The target is a DUF3293 domain-containing protein from Veronia nyctiphanis.

Target sequence: MNFLFCHYFKYGMENEVMPESSILWKHYQTPCFDVPTSIDFSSFGIITASNPESIAHTDAQNNERNAQLEHYISECGWEYVSLTAGSPDMLWQESSFAVKANRSDLFAVSETWQQNAFYWVNNKNLILVPVLLAPHFQPVNLGHFDNRLTF

Starting nanobody, numbered sequentially along the chain: QVQLQESGGGLVQPGGSLRLSCAASGRLFSLFGMGWFRQAPGKGREFVASIIYNGRSTDYTDSVKGRFTISRDNAKNTMYLQMNNLKPEDTATYYCARGGPTTVDFSLESYRHWGQGTQVTVSS

The predicted pose of the binder on its target:
């Protein structure tokens, strides 16, 4: 039985400040990734500009934000691969980038783009890293990155 | 596409002061780390100071600590170098440079965009 955890976010995120930071944090621990090309990096982060603060934005808004993020990545000279991050059923999806840069740089980028968290991968070890959520949560080891890939 | 333009260089007597500015064109200035480098005649380009994207951390080469202050105004897309108590050894072309958001190291390879330079001459 699959639970559609990200369906709840897309549906209920019209409210004022969310008391659900613990619910968001739980949901971030079950990512799936659709990676159309192989990632040749041993260390990288998965970042997005989509849906800042986990507040749903239109496709047009998210496309513009991700175009700005992609341009910024290029201006920094970082190698990257485009991918899709989402829920286990992929009903929630965000265009994202796997970026070969150091963890502190990708933290700063994610903070500037108003993201609650991002993913760090080091030698296939997947880590959930809190950003805007950092005061209340610590990084979580999510195990092997390849176990999160969809086909 | 980004253009970095230094200004504020000139001729000054030992003990004097100058303030360099680096104006950046383009968007997203507040997302980049910035640095100052200098190159004396016959020498390689060397690190002077750096400041991260949000201004909360800075670094300096030892010979300028206590005399030079790096700062930034993200609303004006501008970085500054306040240079006090200038010495003849500070004579160089000064370059502003742009790197990643948390770049603080002194490696030239960490900075991908450079200005044209401004001359600072400290002479009696």
């Amino acid at each position: 039985m699959n639970f559609l955890f990200c369906h709840y976010f897309k549906y209920g995120m019209e409210n004022e400040v969310m008391p659900e930071s613990s619910i968001l944090w739980k949901h971030y621990q079950t990512p799936c990734f659709d990676v159309p090309t192989s990632i040749d990096f041993s260390s990288f982060g998965i970042i997005t500009a989509s849906n800042p603060e986990s507040i749903a934005h239109t496709d047009a808004q998210n496309n513009e934000r991700n175009a700005q993020l992609e341009h910024y990545i290029s201006e920094c000279g970082w190698e990257y691969v485009s991918l899709t991050a989402g829920s286990p059923d992929m009903l929630w999806q965000e265009s994202s980038f796997a970026v070969k840069a150091n963890r502190s740089d990708l933290f700063a980028v994610s903070e500037t783009w108003q993201q609650n968290a991002f993913y760090w991968v080091n030698n296939k070890n997947l880590i959930l890293v809190p950003v805007l959520l950092a005061p209340h949560f610590q990084p979580v080891n999510l195990g092997h990155f390849d176990n999160r890939l969809t086909f | 596409q980004v253009q970095l333009q230094e200004s504020g260089g000139g001729l000054v007597q030992p003990g004097g002061s100058l303030r360099l500015s680096c104006a950046a064109s383009g968007r997203l200035f507040s997302l980049f780390g910035m640095g100052w480098f200098r190159q004396a005649p016959g020498k390689g380009r060397e690190f002077v100071a750096s400041i991260i994207y949000n201004g909360r951390s800075t670094d300096y080469t030892d010979s300028v600590k206590g005399r030079f202050t790096i700062s930034r105004d993200n609303a004006k897309n501008t970085m500054y170098l306040q240079m006090n108590n200038l010495k003849p050894e500070d004579t160089a072309t000064y370059y502003c440079a742009r790197g990643g958001p948390t770049t603080v190291d002194f490696s030239l390879e960490s900075y991908r965009h450079w200005g044209q330079g401004t001359q600072v001459t400290v002479s009696s």

Nothing here is measured; all structures and outcomes are computed predictions.

## Variant 1

Four edits go into the binder's CDR3: T102N, F106R, R112A and H113T. Thr102 hydrogen-bonds to target Ser104 and Asp105, Arg112 rests against target Cys76 and Gly77, and His113 lies against target Glu75. Phe106 has no lasting contact.

So, this variant versus the starting sequence: it is predicted to bind tighter, and it becomes the parent sequence. Binder Asn102 bonds to the backbone of target Ser104 and keeps the backbone bond to Asp105, while Ala112 and Thr113 make less contact than their predecessors. Binder Tyr53 loses its bond to target Glu111, but binder Leu28 and Leu31 now reach target Trp113 and Val109, respectively. Trimming CDR3 may let CDR1 settle closer, though no edit is isolated here.

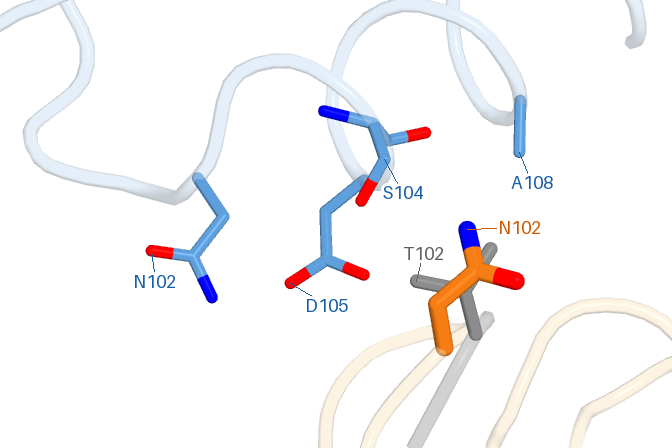
T102N beside target Ser104 and Asp105, with the old side chain gray, the new one orange and target residues blue. Only one of the repeated predictions is pictured each time, with dashes for its possible hydrogen bonds; the text goes by what most predictions agree on, which may be fewer bonds.

## Variant 2

This one pairs F32L with G100Y. Binder Phe32, in CDR1, sits against target Tyr72, Glu75 and Cys76, while Gly100, in CDR3, grazes target Tyr72, Cys76, Trp78 and Asp105.

When introduced into this binder, the pair is predicted to impair binding severely, and no reliable binding pose emerges. Leucine may cover too little surface, or tyrosine may not fit where glycine sits.

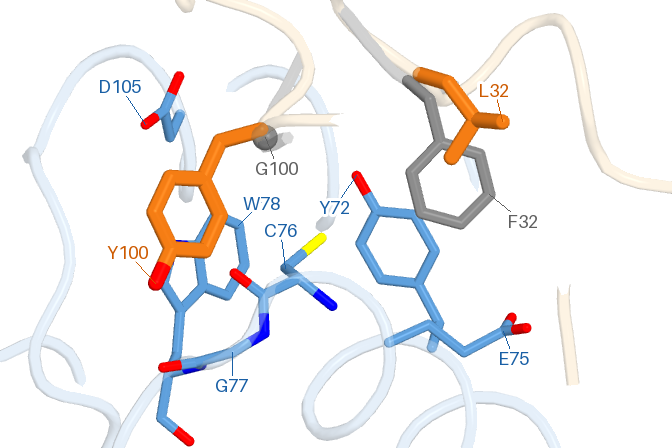
G100Y and F32L overlaid on the parent's pose, near target Tyr72, Cys76 and Trp78.

## Variant 3

The edits are G33A, R56G, N102T and A112R. Binder Gly33 (CDR1) and Arg56 (CDR2) have no stable contacts. Asn102 bonds to target Ser104 and Asp105, and Ala112 touches target Cys76.

The binder with these edits is a much weaker predicted hit than the parent sequence and cannot be placed with confidence. Since Thr102 and Arg112 both make contacts in the starting design, suspicion leans toward the glycine swaps, which could alter loop shape.

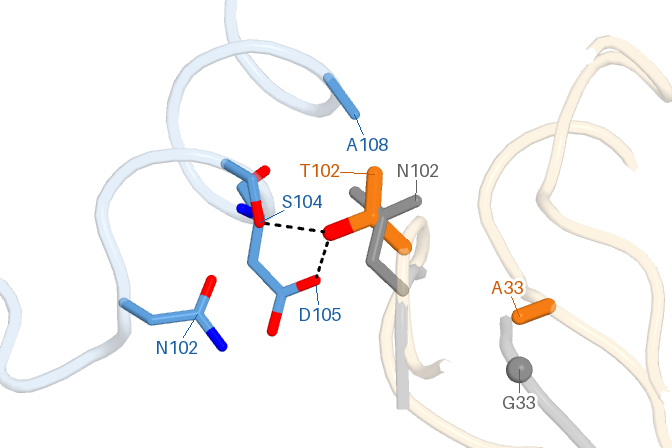
N102T and G33A, with target Ser104, Asp105 and Ala108.

## Variant 4

F32E changes the binder ring lying on target Tyr72, Glu75 and Cys76, and N102S shortens the side chain that bonds to target Ser104.

Against the parent sequence, this variant is predicted to bind far more weakly, with no dependable pose. Replacing an aromatic ring with a negative charge beside target Glu75 is a plausible cause, although the serine could contribute.

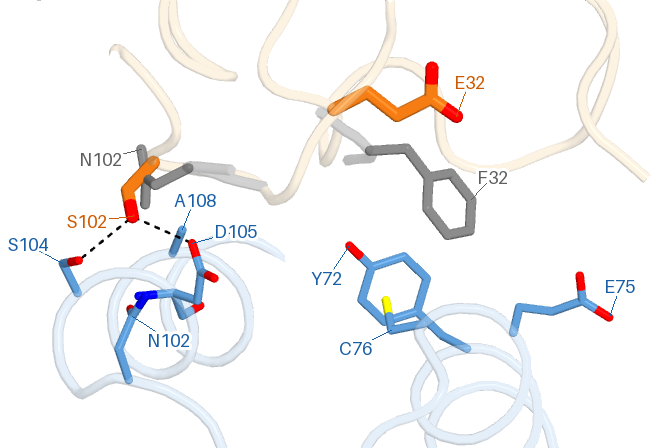
N102S and F32E, with target Tyr72, Glu75, Ser104 and Asp105.

## Variant 5

Here Y53W joins G100D, P101T and N102P. Binder Tyr53, in CDR2, touches target Ala108. In CDR3, Pro101 nestles among target Tyr72, Trp78, Asp105 and Ala108, flanked by the lightly touching Gly100 and the hydrogen-bonding Asn102.

Together, these edits greatly impair predicted binding and leave the pose uncertain. Proline at binder position 102 has no backbone NH to donate, and Asp100 might repel target Asp105, but the causes cannot be separated.

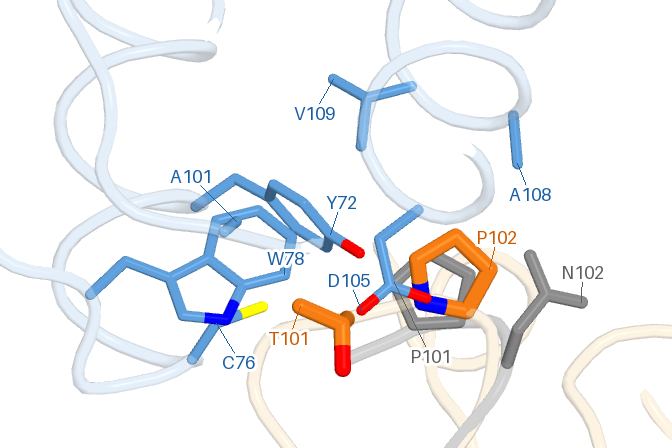
P101T and N102P overlaid on the parent's pose, near target Trp78, Asp105 and Ala108.

## Variant 6

T113H restores the original histidine where binder Thr113 just brushes target Glu75.

The binder with T113H is a much weaker predicted hit than the parent sequence. His113 gains a hydrogen bond to the backbone of target Glu75, but binder Leu28, Leu31 and Tyr53 lose their respective contacts with target Trp113, Val109 and Ala108. The larger residue seems to shift the binder off its hydrophobic contacts, which suggests that H113T helps in variant 1.

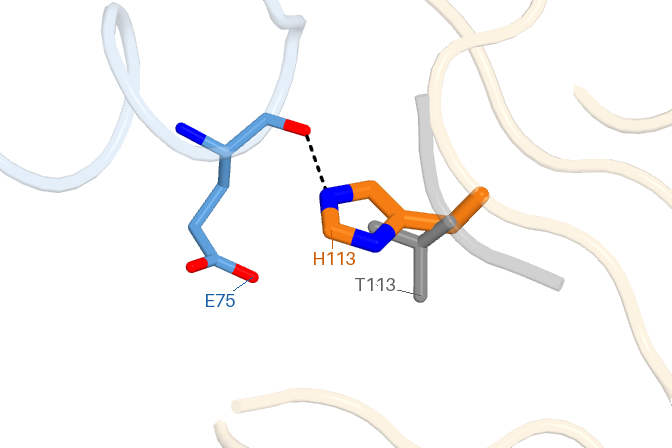
T113H beside target Glu75.

## Variant 7

Next come L28F and V104L. Binder Leu28 lies against target Tyr72 and Trp113, while Val104, in CDR3, has no persistent contact.

So, this variant versus the parent sequence: it is predicted to bind tighter, and both edits carry forward. Phe28 keeps both aromatic partners and adds target Gln68. A broader ring probably suits this patch, though an indirect contribution from binder Leu104 remains possible.

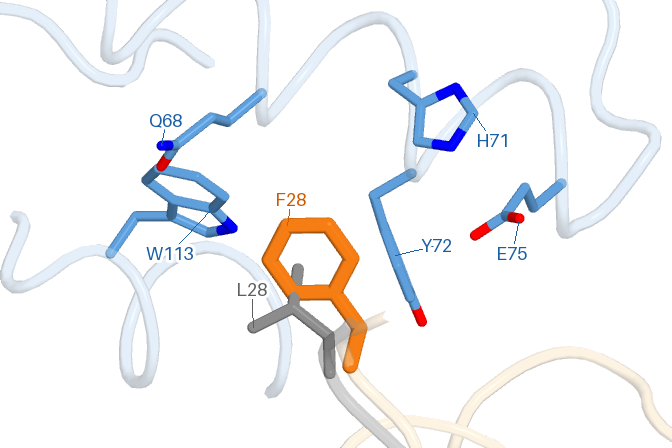
L28F among target Gln68, Tyr72 and Trp113.

## Variant 8

F28L comes with R98E. Binder Phe28 contacts target Gln68, Tyr72 and Trp113, and Arg98, in CDR3, forms a salt bridge with target Glu75.

When introduced into this binder, these edits are expected to impair binding sharply. No trustworthy pose results. Because Leu28 is tolerated earlier, repulsion between binder Glu98 and target Glu75 is a likely factor, perhaps compounded by losing the ring.

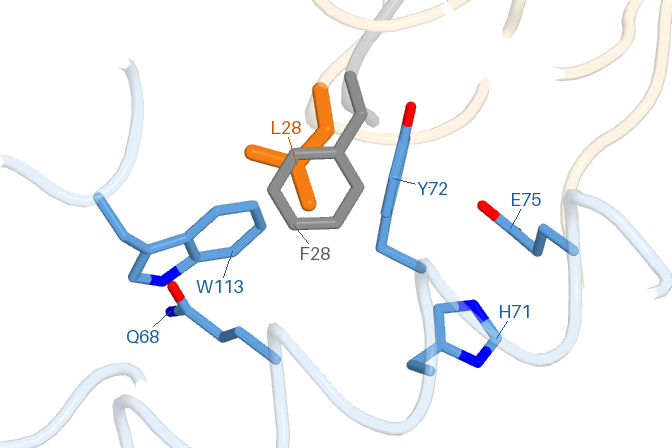
F28L, with target Gln68, Tyr72 and Trp113.

## Variant 9

F28T alone replaces the binder ring that spans target Gln68, Tyr72 and Trp113.

The binder with F28T is a far weaker predicted hit than the parent sequence, without a convincing pose. Small, polar threonine probably cannot cover the aromatic patch that leucine and phenylalanine both reach.

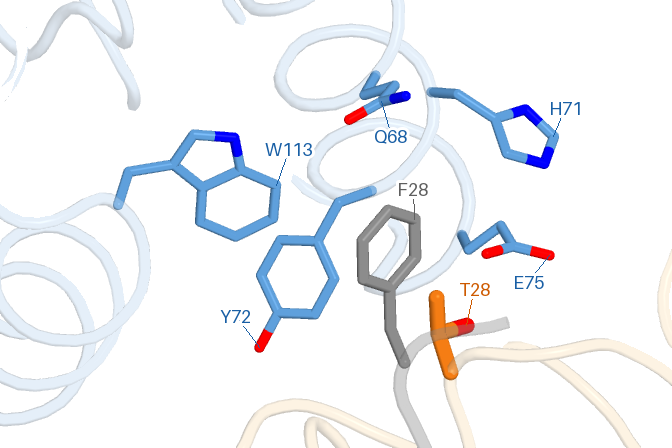
F28T, with target Gln68, Tyr72 and Trp113.

## Variant 10

S107D adds a negative charge at binder Ser107, a CDR3 residue with no regular target partner.

So, the S107D variant versus the parent sequence: they are predicted to bind about the same, and serine stays. Asp107 finds no partner either, which probably explains the indifference.

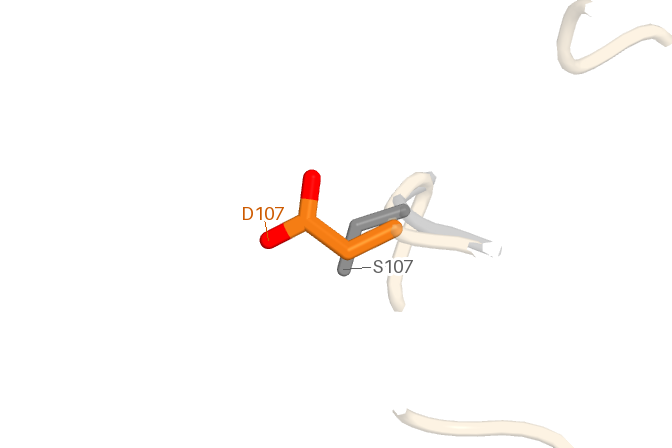
S107D, with no target residue close enough to draw.

## Variant 11

The edits are L31I and T113P. Binder Leu31 makes a backbone hydrogen bond to target Tyr72 and fits against Tyr72, Ala108, Val109 and Thr112. Binder Thr113 skims target Glu75.

In this binder, the pair strongly impairs predicted binding. Ile31 keeps the hydrogen bond but loses target Ala108 and Val109. Binder Phe28 also loses target Trp113, although Tyr53 regains its bond to target Glu111. Isoleucine branches closer to the backbone and may fit less well, but the proline could also shift the binder.

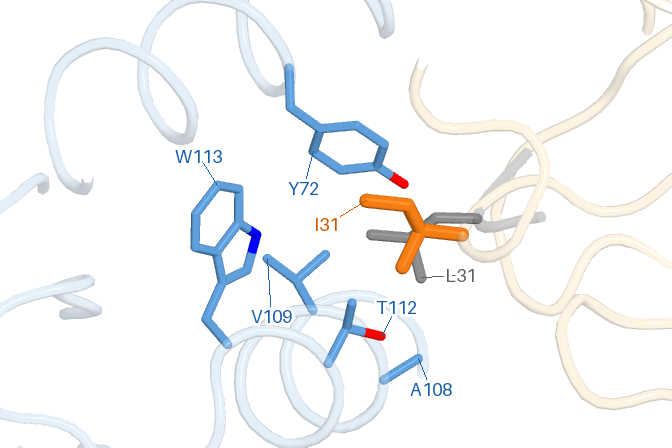
L31I, with target Tyr72, Ala108, Val109 and Thr112.

## Variant 12

R98T and A112P alter opposite ends of CDR3, where Arg98 pairs with target Glu75 and Ala112 touches target Cys76.

The binder with both is predicted to be a hit comparable to the parent sequence, and neither edit is kept. The salt bridge disappears, but Pro112 adds target Gly77, binder framework residue Val2 meets target Glu75, and binder Asn102 gains a bond to target Asp105. Either these gains offset the loss or the bridge is worth little.

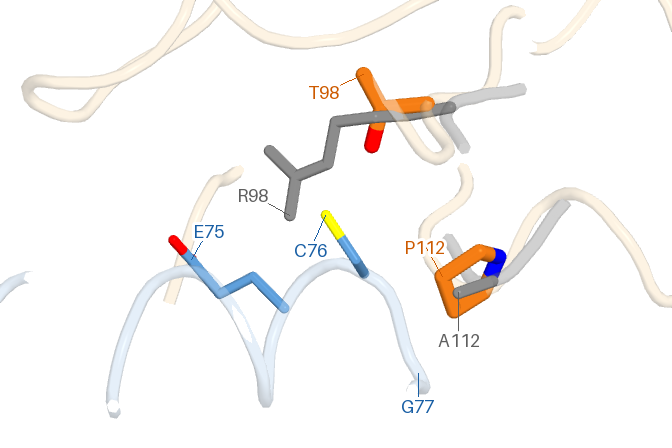
A112P and R98T, with target Glu75, Cys76 and Gly77.

## Variant 13

R27H accompanies N102R. Binder Arg27, in CDR1, lightly touches target Gln68, and binder Asn102 bonds to target Ser104 and Asp105.

Compared with the parent sequence, this variant is predicted to bind much more weakly. His27 has no stable contact. Arg102 keeps the backbone bond to target Asp105 and lies against Ser104 and Ala108, but the Ser104 hydrogen bond is gone. Target Val109 now meets binder Pro101 instead of Leu31. The long arginine may unseat the loops, though its effect is not separated from R27H.

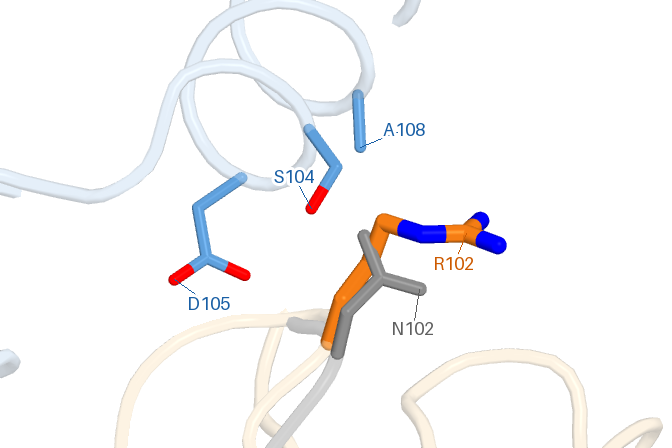
N102R, with target Ser104, Asp105 and Ala108.

## Variant 14

F32P puts proline where binder Phe32 covers target Tyr72, Glu75 and Cys76.

When introduced into this binder, F32P is predicted to impair binding heavily, leaving no credible pose. Proline removes the aromatic surface and constrains the CDR1 backbone, and either could explain the loss.

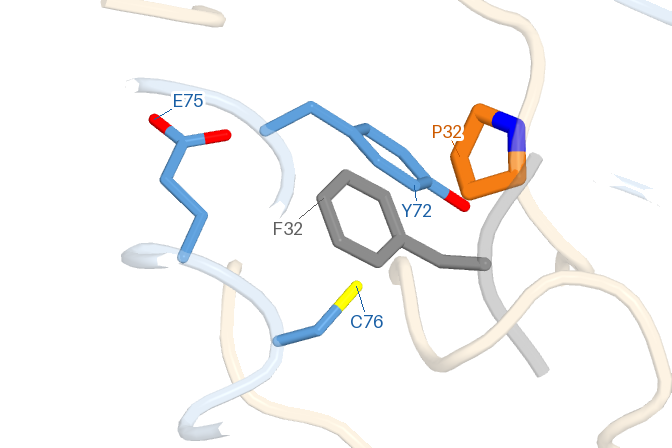
F32P, with target Tyr72, Glu75 and Cys76.

## Variant 15

R98S alone replaces the binder arginine that forms the salt bridge with target Glu75.

The binder with R98S is a stronger predicted hit and becomes the parent sequence. Ser98 has no lasting contact, while binder Val2 settles against target Glu75. Removing a bulky side chain may allow a closer fit that outweighs the bridge. Variant 12 gains the same Val2 contact without improving, so that contact is not the whole explanation; threonine's shape or the accompanying proline may matter.

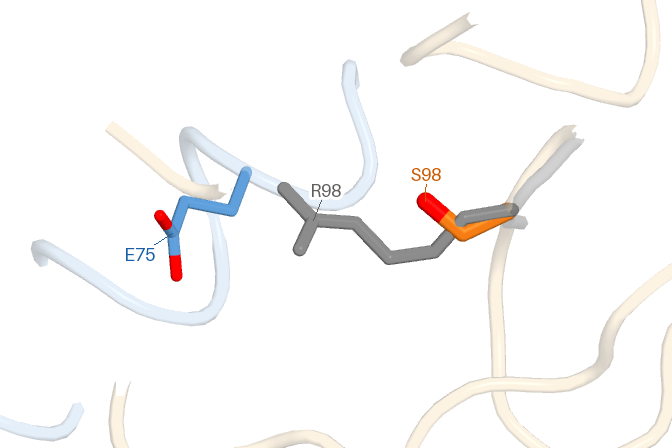
R98S beside target Glu75.

## Variant 16

R27G and F32Y both fall in CDR1. Arg27 grazes target Gln68, and Phe32 rests on target Tyr72, Glu75 and Cys76.

So, this variant versus the parent sequence: it is predicted to bind far more weakly. Tyr32 keeps the same partners and Gly27 loses only a marginal touch, so the contacts do not explain the drop. A looser loop or a poorly accommodated hydroxyl is possible.

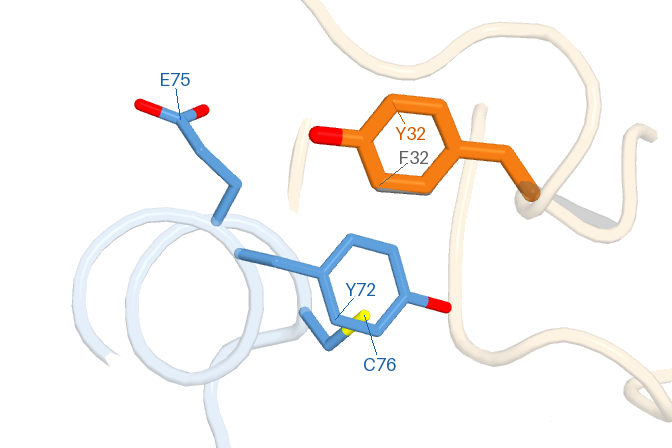
F32Y, with target Tyr72, Glu75 and Cys76.

## What the predictions favor

The best design is variant 15, which carries L28F, R98S, T102N, V104L, F106R, R112A and H113T. It is predicted to bind far better than the starting nanobody.

Final sequence: QVQLQESGGGLVQPGGSLRLSCAASGRFFSLFGMGWFRQAPGKGREFVASIIYNGRSTDYTDSVKGRFTISRDNAKNTMYLQMNNLKPEDTATYYCASGGPNTLDRSLESYATWGQGTQVTVSS

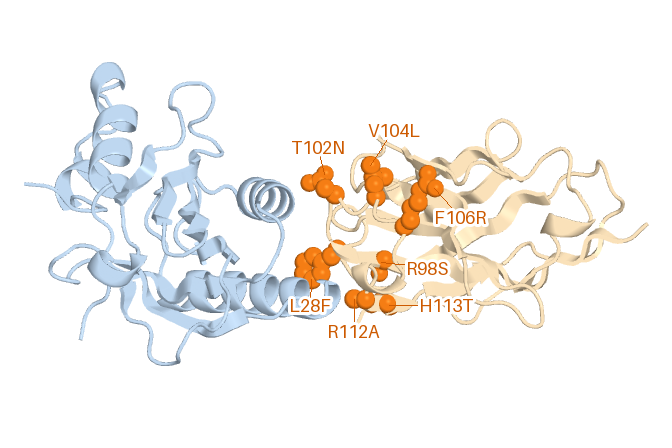
The final complex, with the target pale blue, the binder pale orange and side chains changed from the start as orange spheres.

The predictions favor hydrophobic CDR1 side chains around target Tyr72. Binder Phe28 also covers target Gln68, His71 and Trp113. Leu31 makes a backbone bond to target Tyr72 and reaches Val109, Thr112 and Trp113, while binder Phe32 extends to target Glu75 and Cys76.

In the other loops, the favored design sets Tyr53 on target Ala108 and Pro101 against target Trp78, Asp105, Ala108 and Val109. Compact, polar binder Asn102 hydrogen-bonds to target Ser104 and Asp105. Small residues are favored at binder positions 98 and 113, even at the cost of a salt bridge or hydrogen bond, and alanine suffices at 112. Binder Leu104 and Arg106 have no demonstrated role of their own.

The predictions argue directly against binder Thr28, Pro32 and His113. Less certainly, since those edits come in combinations, they also disfavor acidic residues near target Glu75, isoleucine at binder position 31, bulk at 100 and replacing Arg27.